# Designing a minibinder for an IS30-like helix-turn-helix protein

The site on this target, a transposase IS30-like HTH domain-containing protein from Bacillales, posed a mixed chemical problem. Isoleucines and leucines lay exposed along a helix, with a tryptophan in the following loop and charged side chains close by. A binder had to cover the nonpolar surface while leaving those charges with either water or a partner.

Target sequence: MNYTHFSIIERSQLEILYRLEWTNREIGEKLGRHHSAIAREKKRGSKDGTYSAEVAQAAYMERRAS

Starting minibinder, 91 residues: MSEKHKRKLREAKREFEEELGSPEARRALRKLKAFVKKAYRQGYSPEEIAEAAEKDPEVVRDREAIERSYPPNPSFSHLALALLIIEAEEQ

This is the structural model for those sequences.
């Protein structure tokens, strides 16, 4: 049950599935997350509409350090 | 998984393998695939597989070889694990 935090492996799976053009609902079903959590994570890790697990993970680590 | 998704997964794997610029990195990917398949068949979750991959020295060596691909990219090992997990789930 992972509502608020994505692991690096989950973010990496999300990046791959995003590039494979899976919908938020399909990704959520695969990862065991609600599609709204997928949408929020995509927004946090996207630059110019492209999701990157590396960008998302770095942003997450910055927020935790604050 | 739909037939469209299966085709795209095959294409993504082929592209990833081409980005690995050396026989060393390709050998490391094959070893990593065997590790992931074994762990998946034993019932480990993606999180447990990733955690085990951080602790096993042989797996760490393989991940480092993948990260040294040309151009070097530290994200490659996590993307490789994720791709192999998705592949194992779909066979």
């Amino acid at each position: 049950m992972n509502y608020t935090h994505f692991s690096i492996i989950e973010r990496s799976q999300l990046e791959i599935l995003y590039r494979l053009e899976w919908t938020n609902r399909e990704i959520g079903e695969k990862l065991g997350r609600h599609h709204s959590a997928i949408a929020r994570e995509k927004k946090r890790g996207s630059k110019d509409g492209t999701y990157s697990a590396e960008v998302a993970q770095a942003a997450y680590m910055e927020r935790r350090a604050s | 998984m739909s037939e469209k998704h299966k085709r795209k997964l095959r294409e993504a794997k082929r592209e990833f393998e081409e980005e690995l610029g050396s026989p060393e990195a390709r050998r490391a990917l094959r070893k990593l695939k065997a590790f992931v398949k074994k762990a998946y068949r034993q019932g480990y979750s993606p999180e447990e597989i990733a955690e085990a991959a951080e602790k096993d020295p042989e797996v760490v060596r393989d991940r480092e070889a993948i990260e040294r691909s040309y151009p070097p990219n530290p994200s490659f090992s996590h993307l490789a694990l994720a791709l192999l997990i998705i592949e194992a789930e779909e066979q």

All complexes described here were modeled, so the structures and binding outcomes are predictions rather than measurements.

Initially, binder helix 5 lay along the target from I8 to L17 and ended in salt bridges to target K30. Binder helix 1 covered target L20 and W22, while helix 3 met target S7 and I9. Every mutation below was in the binder. Each variant was compared with the parent sequence, meaning the best design up to that point.

## M1I/A12S/A50I

M1I/A12S/A50I ranked lower than the starting design. Binder residue 1 still rested on target W22, residue 12 still grazed target L20, and residue 50 in helix 3 still met target I9. The bulkier I50 found no additional partner, and the contacts did not explain the decline.

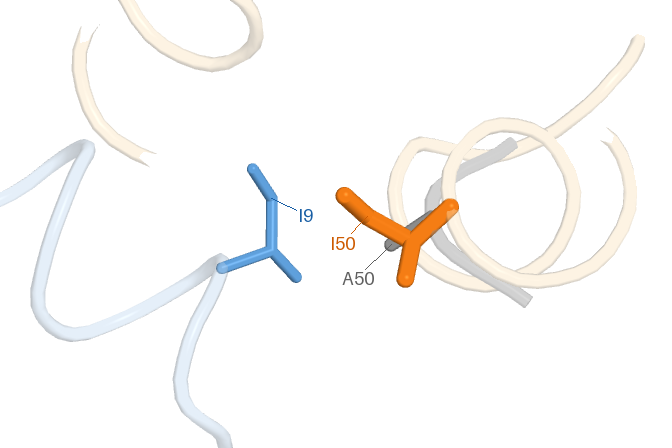
A50I beside target I9, with the old side chain in gray, the new one in orange and target residues in blue. Here and below, any dashes link polar atoms that lie close in one sampled model; the discussion ignores those that don't recur across predictions.

## H78R/E89Y

Two helix 5 mutations, H78R/E89Y, ranked far lower. Binder R78 stayed against target I8 and added a salt bridge to target E54, but neutral Y89 could not maintain the bridge to target K30. Among other shifts, binder L9 lost target L20 and binder L79 lost target E15. These losses may have outweighed the new charge pair.

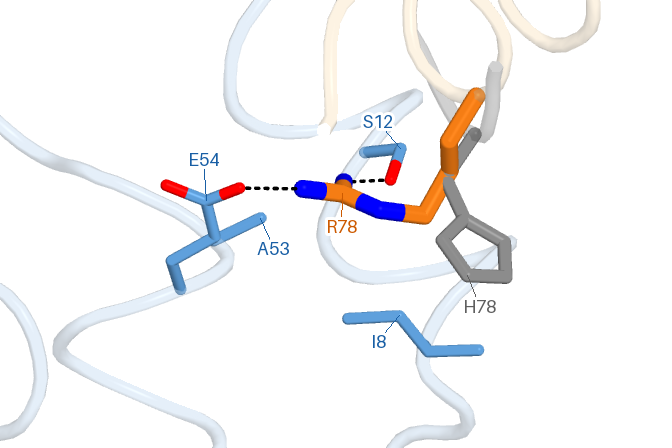
H78R with target I8, S12, A53 and E54.

## M1F/E90P

M1F/E90P also ranked far lower than the parent sequence. Phenylalanine at the binder's N terminus lay against target W22, as methionine had. P90 gave up the salt bridge to target K30, and because proline lacks a backbone NH, it may also have frayed the end of helix 5.

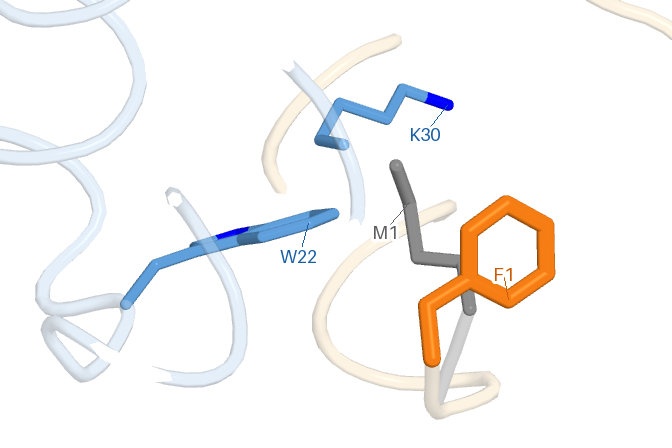
M1F with target W22 and K30.

## L9M/A50G/L79M

The L9M/A50G/L79M variant ranked lower. Binder M9 retained target L20, and M79 reached target I16 as well as S12 and E15. However, G50 scarcely reached target I9, which also exchanged binder I85 for L81 as a neighbor. Glycine removes a methyl group and tends to destabilize helices, either of which could have contributed.

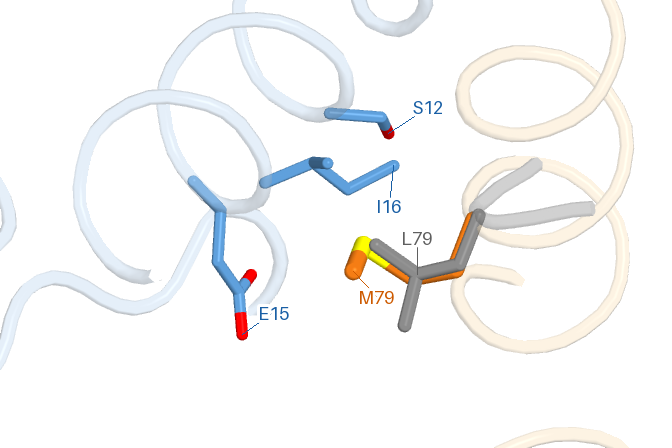
L79M alongside target S12, E15 and I16.

## K8Y/E47I/I85T

K8Y/E47I/I85T ranked far lower, and the binder could not be placed reliably. In the parent sequence, K8 had touched target L20 and paired with target E21, E47 had hydrogen-bonded to target S7, and I85 had covered target I9. With contacts changed on three helices at once, no single mutation could be blamed.

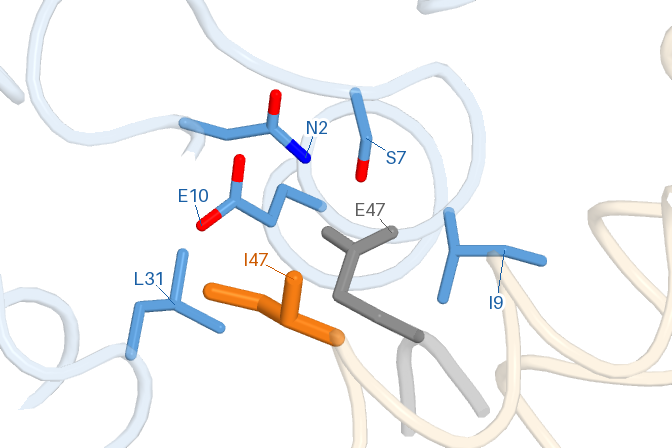
E47I among target N2, S7, I9, E10 and L31.

## E47L/A82R

With E47L/A82R, the design ranked far lower and had no dependable modeled arrangement. Leucine could not supply the side-chain hydrogen bond to target S7. Binder A82 had sat against target S12 and Q13 in the middle of the interface, where a long, charged arginine probably had too little room.

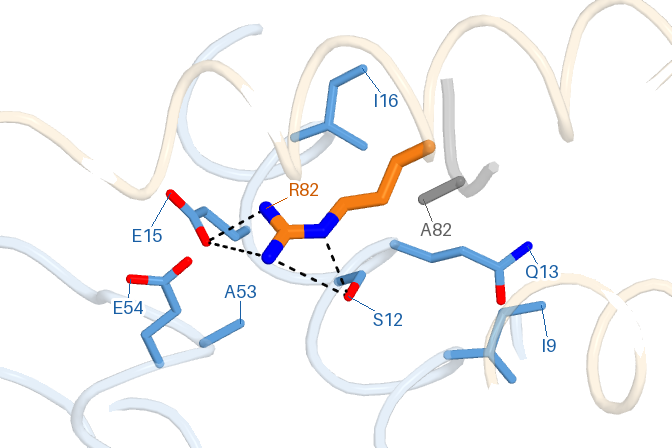
A82R and nearby target residues, including I9, S12, Q13 and I16.

## H5E/H78D/L83I

H5E/H78D/L83I ranked far lower, leaving the binding geometry uncertain. The binder's histidines had contacted target W22 and I8, respectively, and L83 had brushed target I16. The new carboxylates may have been repelled by target E26 near position 5 and target E54 near position 78.

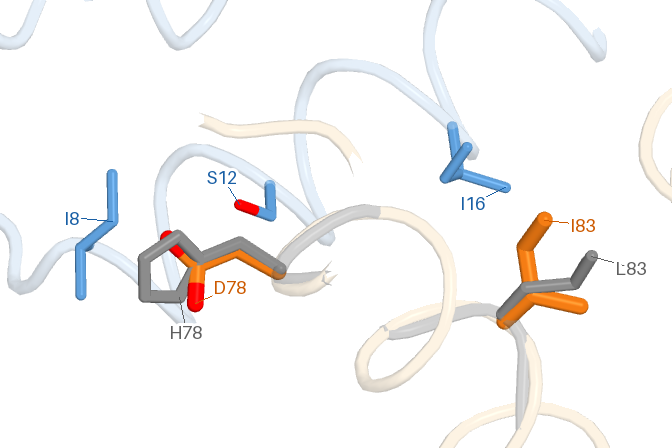
H78D and L83I with target I8, S12 and I16.

## P46L/L81I/E90L

P46L/L81I/E90L ranked lower. Each new side chain found packing: binder L46 against target E10, I81 against target I9, and L90 against target W22. Meanwhile, position 90 lost its bridge to target K30, binder E47 its hydrogen bond to target S7, and binder I85 its contact with target I9. The added packing apparently did not repay those losses.

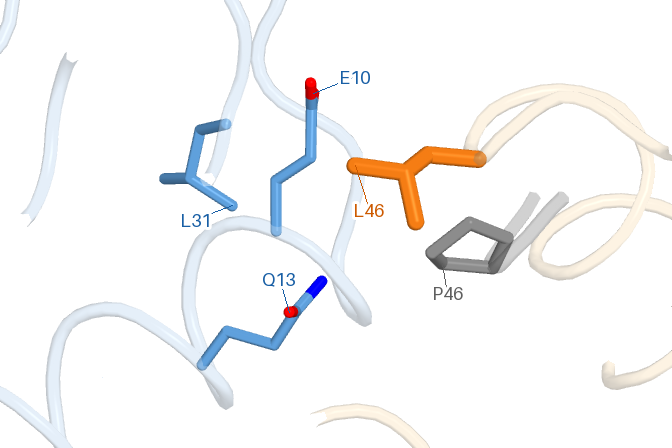
P46L near target E10, Q13 and L31.

## L83Q/E90Q

The double glutamine variant L83Q/E90Q ranked far lower, and no trustworthy complex emerged. It put a polar amide where leucine had lightly touched target I16 and removed a charge that had paired with target K30. Either change could have loosened helix 5 from the target.

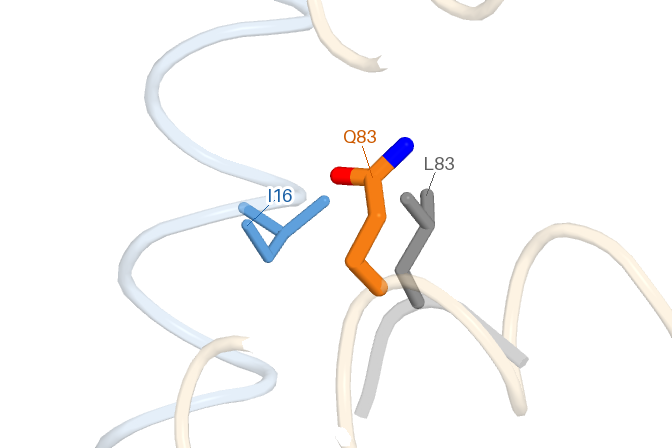
L83Q beside target I16.

## H5K/S75L/L79K

H5K/S75L/L79K ranked about level with the parent sequence and was not carried forward. Binder K5 kept target W22 and added a salt bridge to target E26. In the loop before helix 5, L75 traded a hydrogen bond to target E54 for packing against target A53 and E54, while binder N73 took up hydrogen bonding to that glutamate. Binder K79 bridged to target E15 and E54 but left target S12. The cost of stripping water from these charges may have offset the gains.

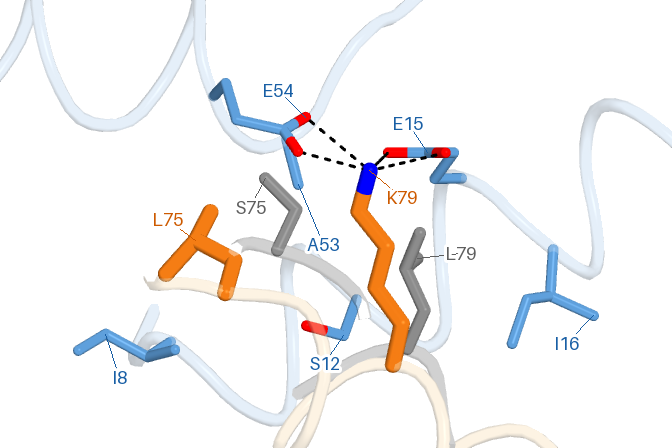
L79K and S75L with target I8, S12, E15, I16, A53 and E54.

## L9G/E90V

L9G/E90V ranked far lower, with no reliable placement on the target. Glycine removed the helix 1 side chain that had covered target L20, and valine removed a partner for target K30. Weakening both helices' contacts together was a plausible cause.

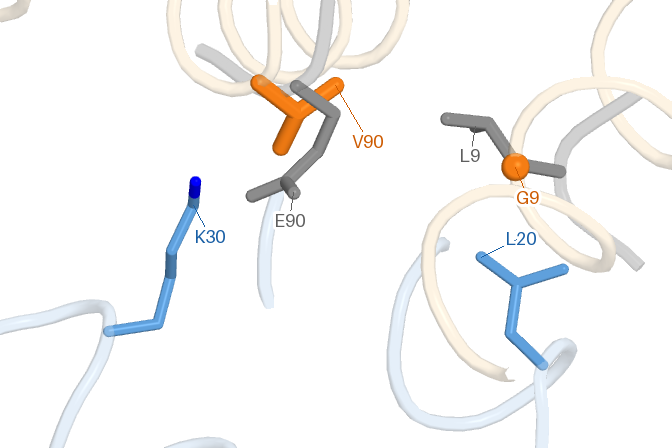
E90V and L9G with target K30 and L20.

## H5R/S75L/H78S

H5R/S75L/H78S ranked higher and became the parent sequence. Binder R5 kept target W22, formed a salt bridge to target E26 and hydrogen-bonded to the backbone of target E21. Arginine's flat guanidinium can donate hydrogen bonds in several directions, which likely suited this loop.

Binder L75 replaced serine's hydrogen bond with packing across target I8, A53, E54 and Q57. S78 only skimmed target I8, I9 and S12, so removing histidine may have opened the leucine's route to target I8. The three contributions were not separated in this variant.

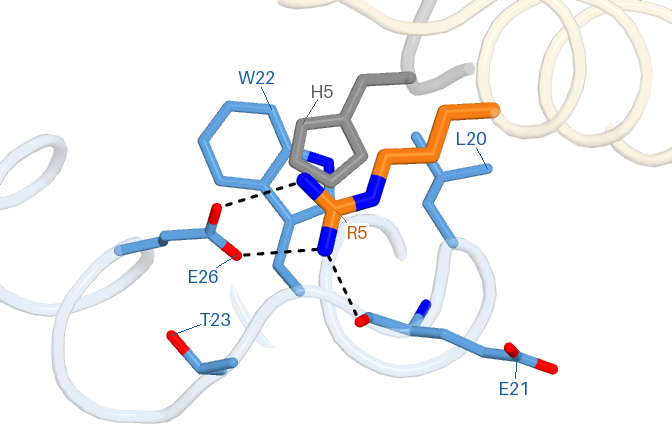
H5R with target L20, E21, W22, T23 and E26.

## A12L/N73R

Adding A12L/N73R gave a variant that ranked higher, and both mutations were carried forward. Binder A12 in helix 1 had made no lasting contact, whereas leucine reached target I16 and R19, whose long side chain offers nonpolar surface below its charge. Loop residue 73 went from grazing target E54 to having no stable partner. The leucine was thus the likelier contributor, although it was not tested alone.

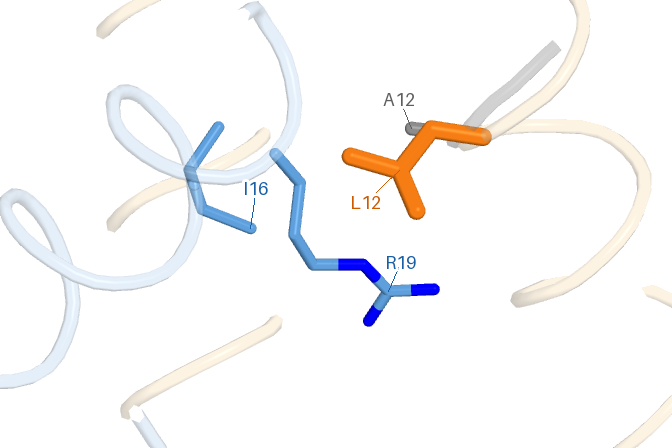
A12L beside target I16 and R19.

## L9V/S78H

Against this new parent sequence, L9V/S78H ranked lower. Binder V9 still met target L20, and the restored histidine again leaned on target I8. Binder F16 and E90 gained contacts, but R5 lost its hydrogen bond to the target E21 backbone. The shorter valine or the larger histidine may have shifted how the binder sat.

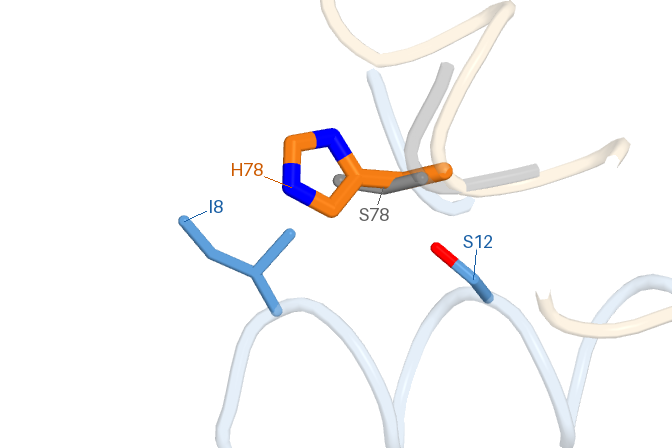
S78H next to target I8 and S12.

## R5F/L12I

R5F/L12I ranked far lower. Binder F5 lay against target L20 and W22 but could form neither the salt bridge to target E26 nor the hydrogen bond to target E21. Binder I12 kept target R19 while moving from target I16 to L20. The result suggested that packing alone was a poor substitute for arginine's polar contacts, though the branched isoleucine may have shared the cost.

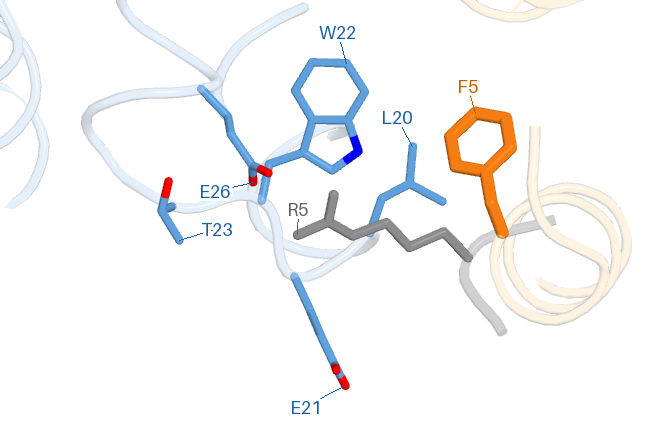
R5F among target L20, E21, W22, T23 and E26.

## R5K/L9V/P46A

The R5K/L9V/P46A variant ranked lower. Lysine preserved the contacts with target W22 and E26 but missed the target E21 backbone. Binder V9 retained target L20, while A46 largely gave up proline's contact with target Q13. Despite gains elsewhere, binder L75 also lost target I8 and Q57. Both variants containing L9V lacked the backbone hydrogen bond, so lysine was not necessarily responsible.

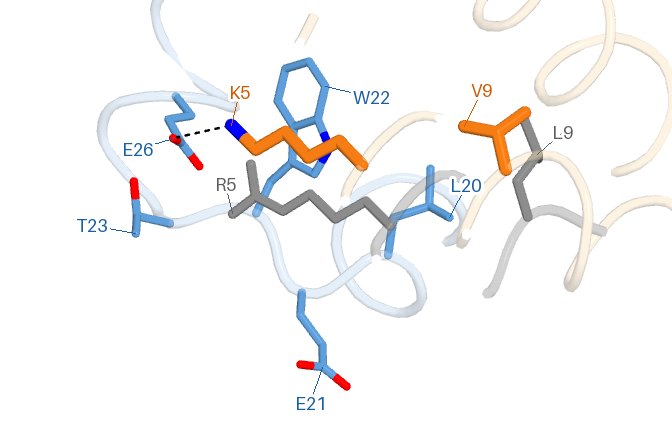
R5K and L9V with target L20, E21, W22, T23 and E26.

## M1L/L75I

M1L/L75I ranked lower than the parent sequence. Binder L1 settled against target W22, which methionine had by then only brushed. I75 kept target I8 and E54 but exchanged target Q57 for A53. Isoleucine branches closer to the backbone than leucine and may have fitted this patch less well, although the contacts offered no firm explanation.

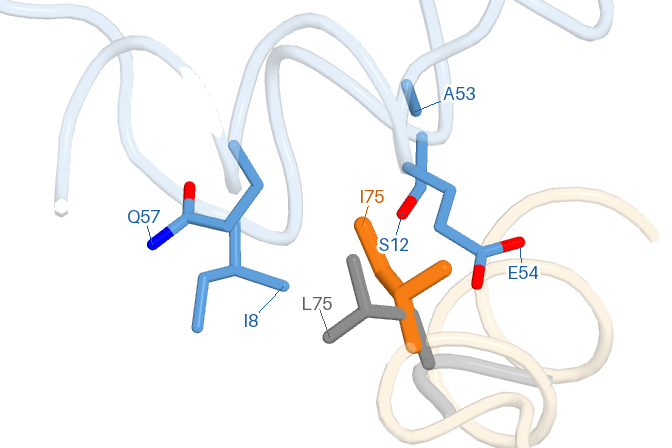
L75I with target I8, S12, A53, E54 and Q57.

## H5R/A12L/N73R/S75L/H78S

The best design overall combined H5R/S75L/H78S with A12L/N73R. It ranked far higher than the starting design, and its interface was predicted with confidence.

Final sequence: MSEKRKRKLRELKREFEEELGSPEARRALRKLKAFVKKAYRQGYSPEEIAEAAEKDPEVVRDREAIERSYPPRPLFSSLALALLIIEAEEQ

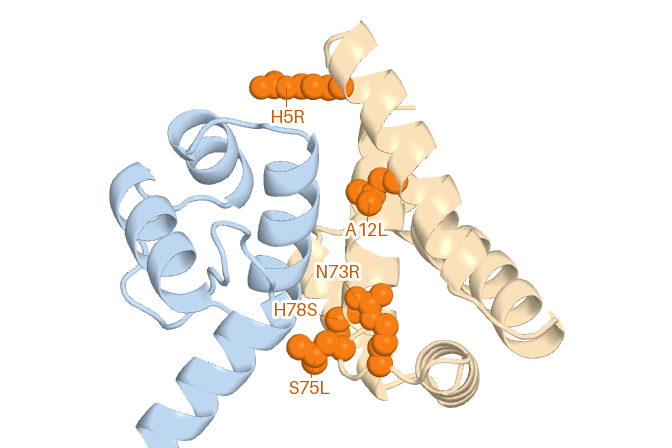
The final complex, with the target in pale blue, the binder in pale orange and side chains changed from the start as orange spheres.

The predictions favored a nonpolar center. Binder A50, L81 and I85 covered target I9, while L12, L79, L83 and I86 gathered around target I16, and L9 met target L20. A small alanine at binder position 82 fitted against target S12 and Q13. Leucine at 75, accompanied by serine at 78, extended the packing to target I8, E54 and Q57.

At the rim, the predictions favored complementary polar groups, notably arginine at binder position 5 for target E21, W22 and E26. Binder K4, E15 and E89 paired with target E21, R19 and K30, respectively, and binder E47 hydrogen-bonded to target S7 despite the nearby negative charge of target E10.

Because mutations always came in groups, the changes to avoid remained tentative. Lower-ranked variants included those with acids at binder positions 5 and 78, glycine at 9 or 50, arginine at 82, and β-branched replacements for leucine at 9, 12 or 75. Every variant that replaced binder E47, E89 or E90 also ranked lower, although E90 had no steady salt bridge in the final complex. Overall, the predictions favored extending nonpolar coverage while retaining the charged side chains at the rim.